The starting design was a 90-residue minibinder that sat with its third, fourth and fifth helices against a pentapeptide repeat-containing protein from Clostridium botulinum, or possibly one domain of it. Every structure and outcome here was predicted by computation, and none came from an assay.

The target's sequence was: MMKKDFSAVNLMDSVLEGSDLTTSFFKSSSLSNVKFDGSNLAGATFTASDLKAASFRNCTLDNASFKSSDLARACFDGLTLRGVVFDKSNLKDASFKGTILKDVSFKYSDVKRAIFDGATMDRITYAILKNNNAILTNIIIVQ

The binder began as: DEDEERVERFLRRFGLRRLLRRFRRMSRDEKRQFIRLMAYFLEEEEEEDGAEFLRRLDEEEEEEDEEERGLSGAERYIWRLFRAFLEVEQ

Folding the sequences together gives this model.
Amino acid sequence: MMKKDFSAVNLMDSVLEGSDLTTSFFKSSSLSNVKFDGSNLAGATFTASDLKAASFRNCTLDNASFKSSDLARACFDGLTLRGVVFDKSNLKDASFKGTILKDVSFKYSDVKRAIFDGATMDRITYAILKNNNAILTNIIIVQ
Amino acid sequence: DEDEERVERFLRRFGLRRLLRRFRRMSRDEKRQFIRLMAYFLEEEEEEDGAEFLRRLDEEEEEEDEEERGLSGAERYIWRLFRAFLEVEQ
């Protein structure tokens, strides 16, 4: 995939399943309700984007950044998230059920009511999520 | 030691004077745990992001417990985070 810059686009409600979007730029984009399911989004940048209720089922998101994005109600269930940045994002009511979090940052994010049932994470991530009222059931603490 | 000095510099830089005073009174074991927690912040290069976040902290803690007496909103956030961090300690 050679086209890499989708900044300031409106793809609300679009279906982008199974796409190769590695290192793509979606900065300041309208992406609410987008279905990325099965896509390769490694290294993609969604900075300052509207991703409310977007679905990332079966995606590869290694080293992706969602800094300052609105991810309310977005779905990340079942993923292994490696090196992902959610800093300053809105993650209210987002779902991370069954995720494995490796080197993932939630610094300064709003995770109120985000669901981490069955997730695996380190102690610092757990403390941050708990302090910010995430739903932490059946957590596996590593490290 | 060096890690202790780094934490003190961080607390002074962000004006967290009451939290600094509490840190200095911690037992050796407590200091070690607090240093581990603060390592997350000590790697920070984005001072303005942190400052903005701390300014937005809600003061709904009008029901603060005795341990939080006198702490700023920013200090209360870090203090509560530390207590949550300790709950996981094995």

The binder's Leu37, Tyr40, Leu81, Ala84 and Phe85 covered a nonpolar helical patch formed by the target's Ile124, Ala127 and Ile128. Its Phe53 met the target's Tyr108 in a loop, and acidic side chains paired with surrounding lysines and Arg123. In what follows, the changed residues always belong to the binder, and the residues they touch to the target.

The first mutant carried Ala84→Arg and Phe85→Tyr in helix 5. Ala84 had touched Ala127, and Phe85 had lain against Arg123, Ile124 and Ala127. The pair was expected to enhance affinity and became the best design so far. Arg84 also reached Lys130 and hydrogen-bonded to Asn131, while Tyr85 stayed on Arg123 and Ile124. Arginine's longer reach may have helped, though the changes shared the credit.

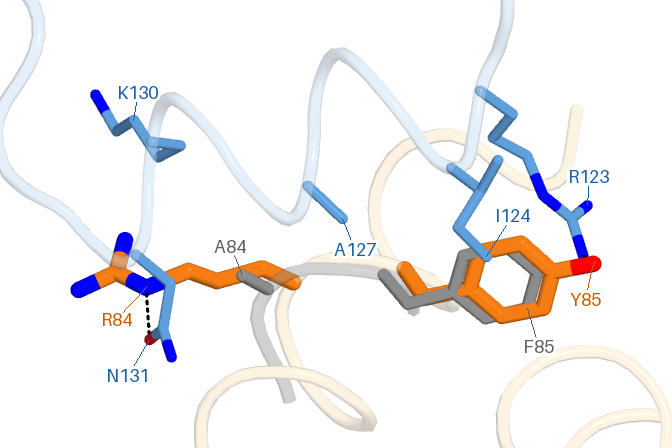
Phe85→Tyr and Ala84→Arg near the target's Arg123, Ile124, Ala127, Lys130 and Asn131, with old side chains gray, new ones orange and target residues blue. Throughout, dashed lines are the polar contacts of just the one model drawn; a bond that most other predictions lack is treated as absent in the text.

Next came Tyr85→Lys and Glu89→Pro. The tyrosine had rested on Arg123 and Ile124, and the glutamate, just beyond helix 5, on Arg123. This was a far poorer predicted binder, and it could not be placed reliably on the target. Trading a ring for a positive charge beside Arg123 may have hurt, as may proline's constraint on the backbone.

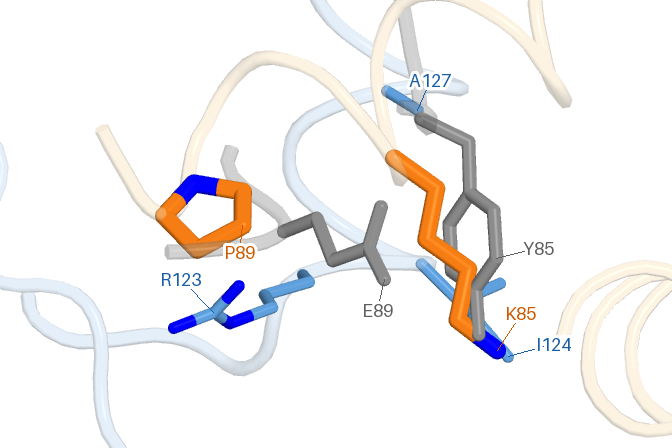
Tyr85→Lys and Glu89→Pro with the target's Arg123, Ile124 and Ala127.

Glu44→Tyr changed a loop residue that by then had no consistent partner, and Phe53→Met changed a helix 4 contact with Tyr108. The mutant was inferior by the score. Tyr44 reached Lys107 and Tyr108, and Met53 still met Tyr108. Perhaps flexible methionine suited that ring less well than phenylalanine had.

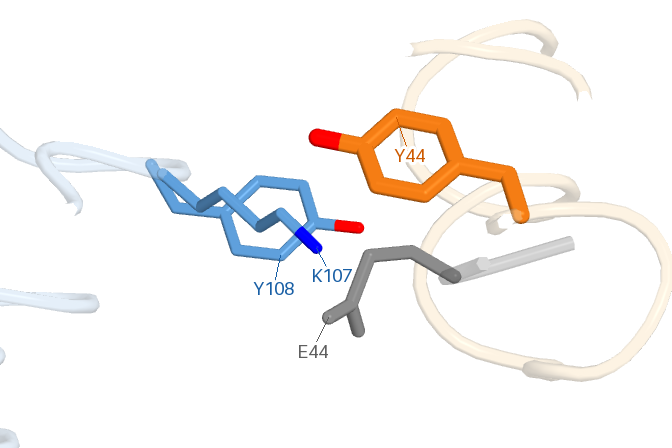
Glu44→Tyr beside the target's Lys107 and Tyr108.

Gly50→Trp, at a helix 4 position that only grazed Tyr108, was paired with Tyr85→Asn, at the contact with Arg123 and Ile124. Together they were expected to reduce affinity greatly. No trustworthy bound arrangement emerged. Tryptophan may have been too bulky, or asparagine too small and polar to cover Ile124.

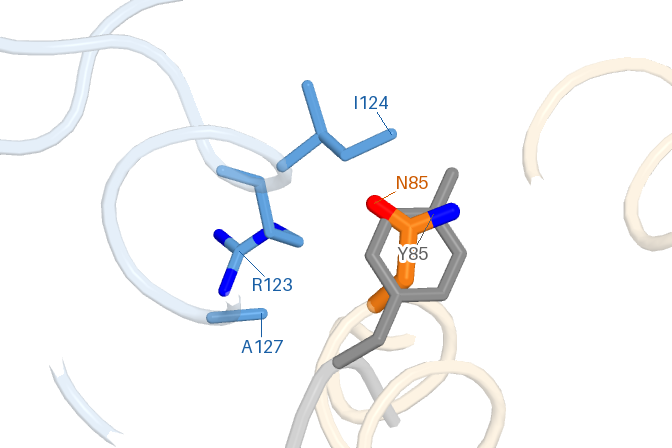
Tyr85→Asn with the target's Arg123, Ile124 and Ala127.

Another mutant combined Glu44→Lys, at the unpartnered loop position, with Leu81→Arg, where helix 5 lay on Ala127, Ile128 and Asn131. It was far inferior by the score, and its position on the target was uncertain. Arginine probably put charge into a nonpolar patch, and the new lysine may have been repelled by the target's Lys107.

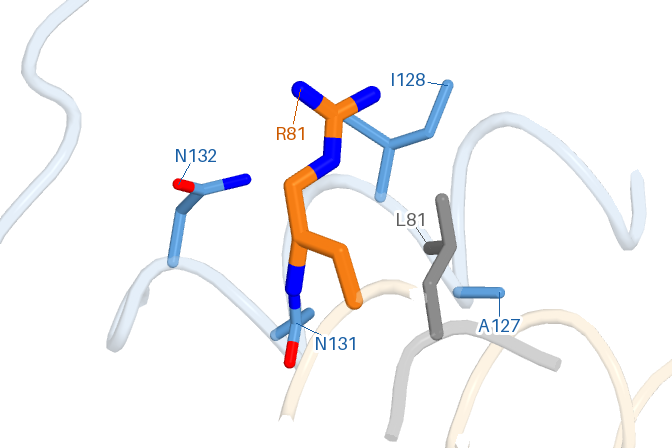
Leu81→Arg with the target's Ala127, Ile128, Asn131 and Asn132.

In helix 4 came Asp49→Glu and Gly50→Leu. The aspartate had touched Tyr108 and formed a salt bridge with Lys88, while the glycine had brushed Tyr108. The result was a better predicted binder, and both changes were carried forward. Glu49 kept the same partners and Leu50 touched Tyr108 only lightly, so new contacts did not explain the gain. Both residues favor helices more than those they replaced, which may have steadied this segment.

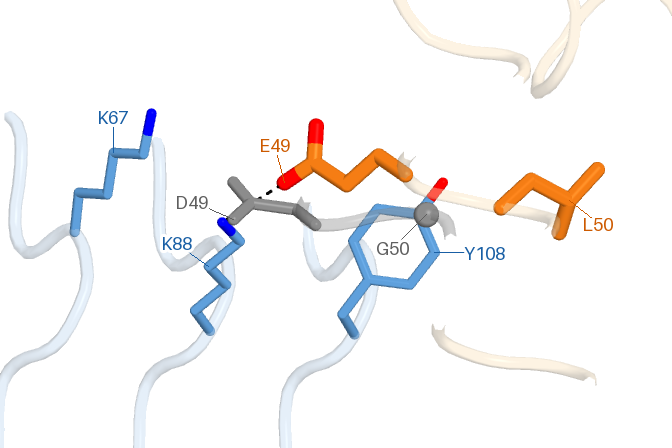
Asp49→Glu and Gly50→Leu near the target's Lys67, Lys88 and Tyr108.

Tyr40→Leu and Glu49→Leu followed. Tyr40, in helix 3, had spanned Lys107, Ile124 and Ile128, with a backbone hydrogen bond to Lys107, and Glu49 had met Lys88 and Tyr108. Affinity was expected to fall. Leu40 reached only Ile124, and Leu49 touched Lys88 without a salt bridge. Leucine apparently supplied neither the span of the ring nor the charge of the acid.

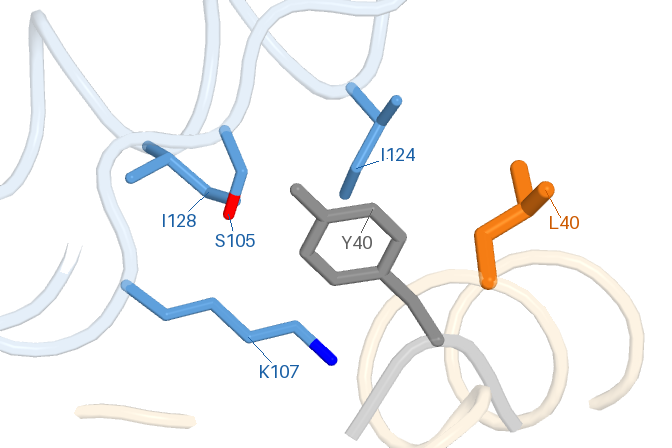
Tyr40→Leu with the target's Ser105, Lys107, Ile124 and Ile128.

Leu50→Val altered the light contact with Tyr108, while Tyr85→Phe restored the original residue over Arg123 and Ile124. This made a poorer predicted binder. Phe85 regained Ala127 and Val50 still skimmed Tyr108, but Glu49 lost touch with Tyr108. Valine's weaker preference for helices could have been responsible, as could the missing hydroxyl.

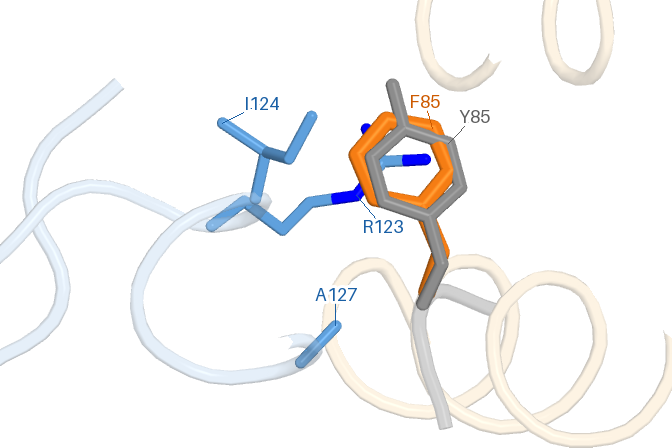
Tyr85→Phe with the target's Arg123, Ile124 and Ala127.

Leu81→Ile and Tyr85→Glu changed neighboring turns of helix 5, the first on Ala127, Ile128 and Asn131, the second on Arg123 and Ile124. By the score, the mutant was far inferior. Ile81 kept all of leucine's partners, but Glu85 hardly reached the surface. An acid near Arg123 seemed no substitute for a ring covering Ile124, though isoleucine may have contributed too.

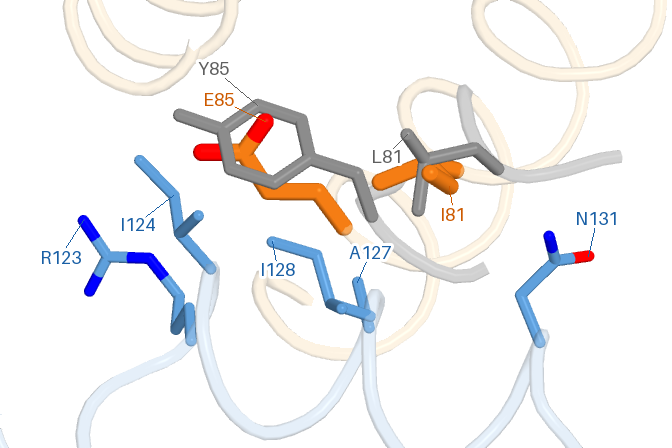
Leu81→Ile and Tyr85→Glu with the target's Arg123, Ile124, Ala127, Ile128 and Asn131.

Tyr85→Trp and Glu89→Trp replaced two residues that touched Arg123, the tyrosine also meeting Ile124 and the glutamate now forming a salt bridge. These changes were expected to reduce affinity. Trp85 retained only Ile124, and Trp89 made just a glancing contact with Arg123. The larger rings seemingly fitted this edge less closely.

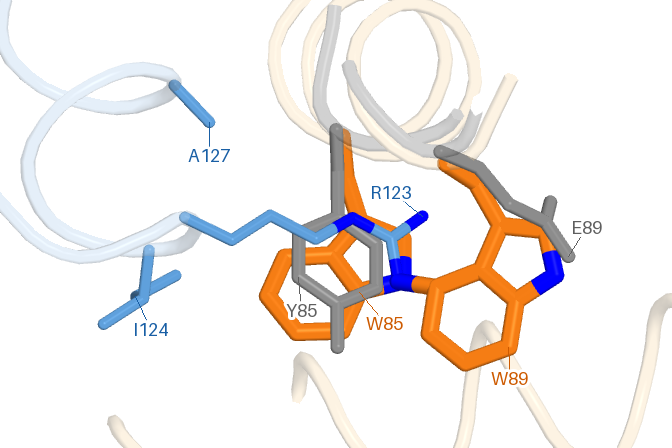
Tyr85→Trp and Glu89→Trp with the target's Arg123, Ile124 and Ala127.

Then came Glu46→Gln in helix 4 and Tyr77→Asn in helix 5. Glu46 had formed a salt bridge with Lys107, and Tyr77 had hydrogen-bonded with Asn131 and Asn132. A much poorer predicted binder resulted, with no dependable placement. Glutamine lacked the charge and asparagine lacked tyrosine's reach, so two separate anchors may have failed together.

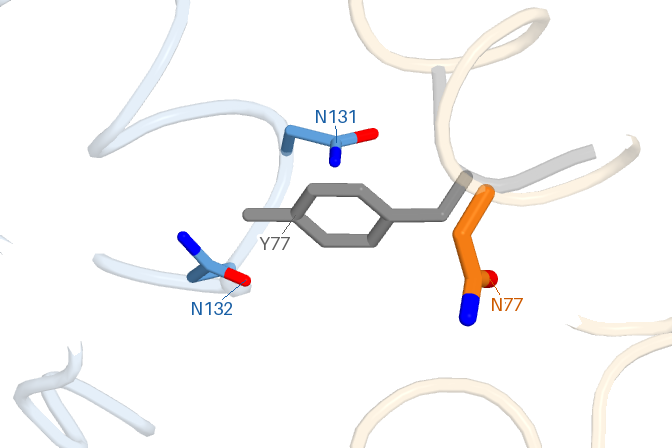
Tyr77→Asn with the target's Asn131 and Asn132.

Tyr40→Trp was tried with Arg84→Trp. Tyr40 had bridged Lys107, Ile124 and Ile128, and Arg84 had lain along Ala127 and Lys130 while bonding to Asn131. The expected loss of affinity was large, and the complex could not be modelled with confidence. Either rigid double ring might have crowded the interface.

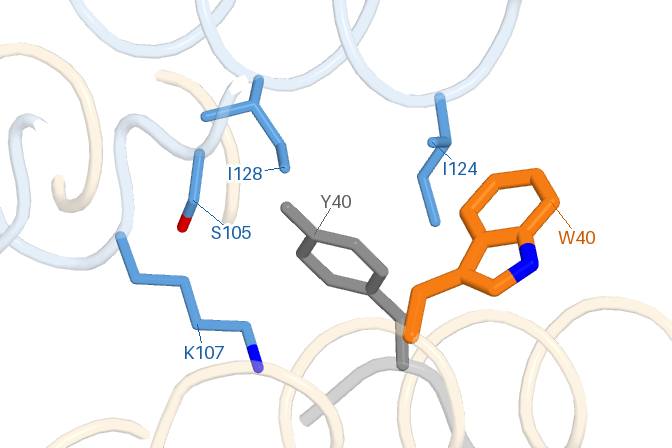
Tyr40→Trp, laid onto the earlier design's pose, with the target's Ser105, Lys107, Ile124 and Ile128.

Glu49→Trp replaced the partner of Lys88 and Tyr108, and Leu81→Ser replaced the residue covering Ala127, Ile128 and Asn131. The score judged this mutant inferior. Trp49 kept both neighbors but lost the salt bridge, while Ser81 offered only a hydrogen bond to Asn131. That bond probably could not repay the lost charge pairing and nonpolar contact.

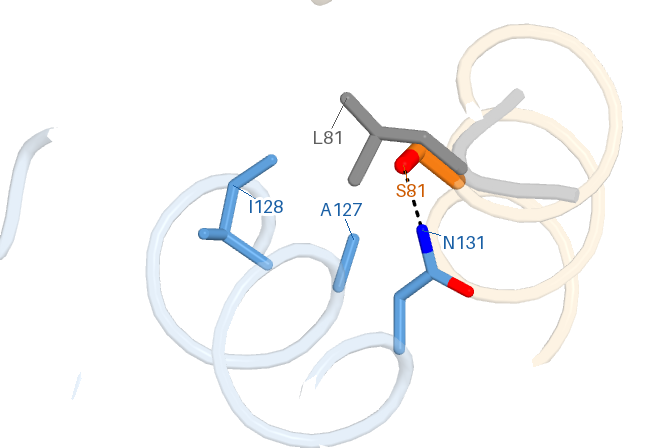
Leu81→Ser with the target's Ala127, Ile128 and Asn131.

Phe41→Leu, at a helix 3 contact with Tyr108 and Ile128, came with Leu81→Ile, again over Ala127, Ile128 and Asn131. The predicted binder was far poorer. Leu41 scarcely reached either partner, suggesting that the ring had filled the space between them. Ile81 kept its contacts, yet both mutants carrying it lost the Glu49 contact with Tyr108 and the Tyr77 backbone bond with Asn131. Its branched shape may have shifted the fit.

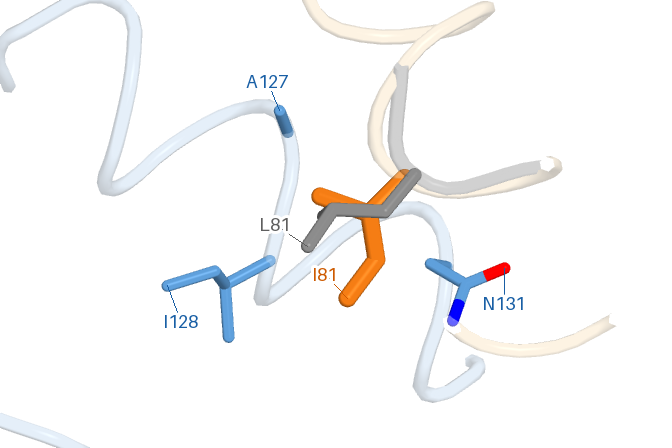
Leu81→Ile with the target's Ala127, Ile128 and Asn131.

Val88→Gly was made alone, at the end of helix 5, where valine had touched Arg123, Tyr126 and Ile141. It was expected to enhance affinity and gave the new best design so far. Gly88 formed a backbone hydrogen bond with Gln143, and the binder's Glu87 gained a hydrogen bond to Tyr126. Removing the side chain may have let the helix end settle differently.

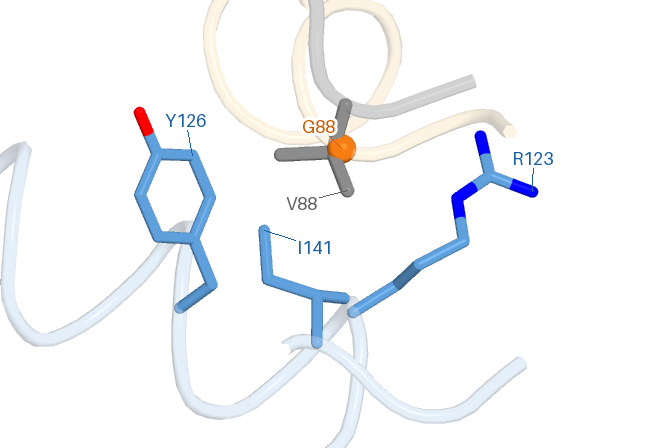
Val88→Gly near the target's Arg123, Tyr126 and Ile141.

Phe14→Tyr changed a helix 1 residue with no regular target contact, and Glu89→Arg changed one resting on Arg123. The mutant was superior by the score, and both changes were kept. Tyr14 still had no steady partner, while Arg89 lay against Arg123 despite their like charges. Arginines can stack, but the contacts did not really explain this result.

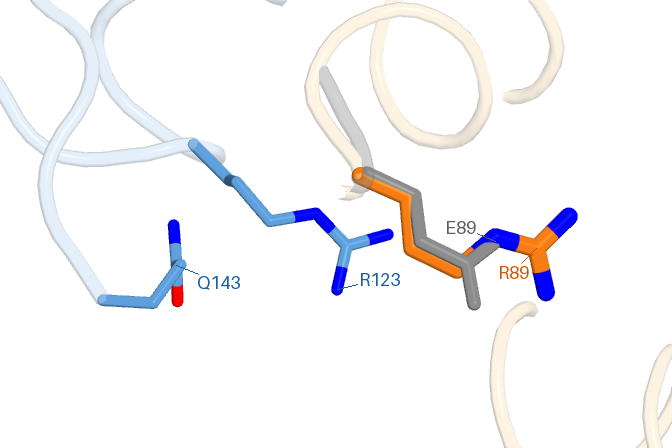
Glu89→Arg with the target's Arg123 and Gln143.

That mutant was the best overall, a far better predicted binder than the start, with a confidently modelled interface. It carried Phe14→Tyr, Asp49→Glu, Gly50→Leu, Ala84→Arg, Phe85→Tyr, Val88→Gly and Glu89→Arg.

Its sequence was: DEDEERVERFLRRYGLRRLLRRFRRMSRDEKRQFIRLMAYFLEEEEEEELAEFLRRLDEEEEEEDEEERGLSGAERYIWRLFRRYLEGRQ

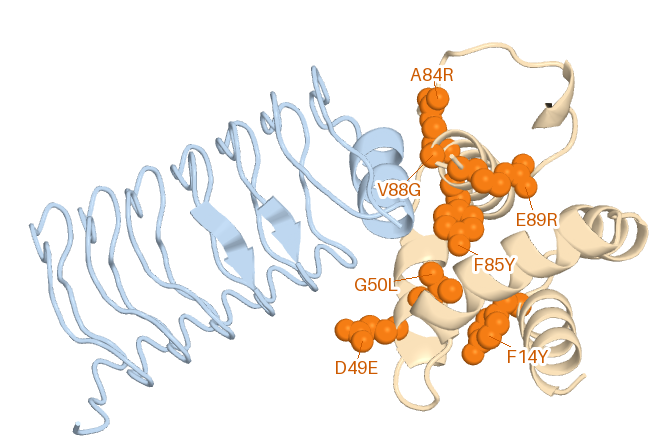
The whole final complex, with the target pale blue, the binder pale orange and side chains that differ from the start as orange spheres.

So what did this target want? Most changes came in pairs, so single-position preferences remained inferences. The predictions favored covering the target's Ile124, Ala127 and Ile128 with the binder's Tyr40, Phe41, Leu81 and Tyr85, and surrounding the target's Tyr108 with the binder's Phe41, Leu50 and Phe53. They favored acids at binder positions 46 and 49, facing the target's Lys107 and Lys88, and the long reach of the binder's Tyr77 and Arg84 toward the target's Asn131 and Asn132. At the binder's tail, they preferred glycine to valine at 88 and accepted arginine at 89.

The predictions disfavored mutants with charged or small polar residues at binder positions 81 and 85, isoleucine at 81, leucine in place of the rings at 40 and 41, or neutral residues at 46 and 49. Every mutant that introduced tryptophan also fared worse, so the modelled interface appeared to favor a close fit over added bulk.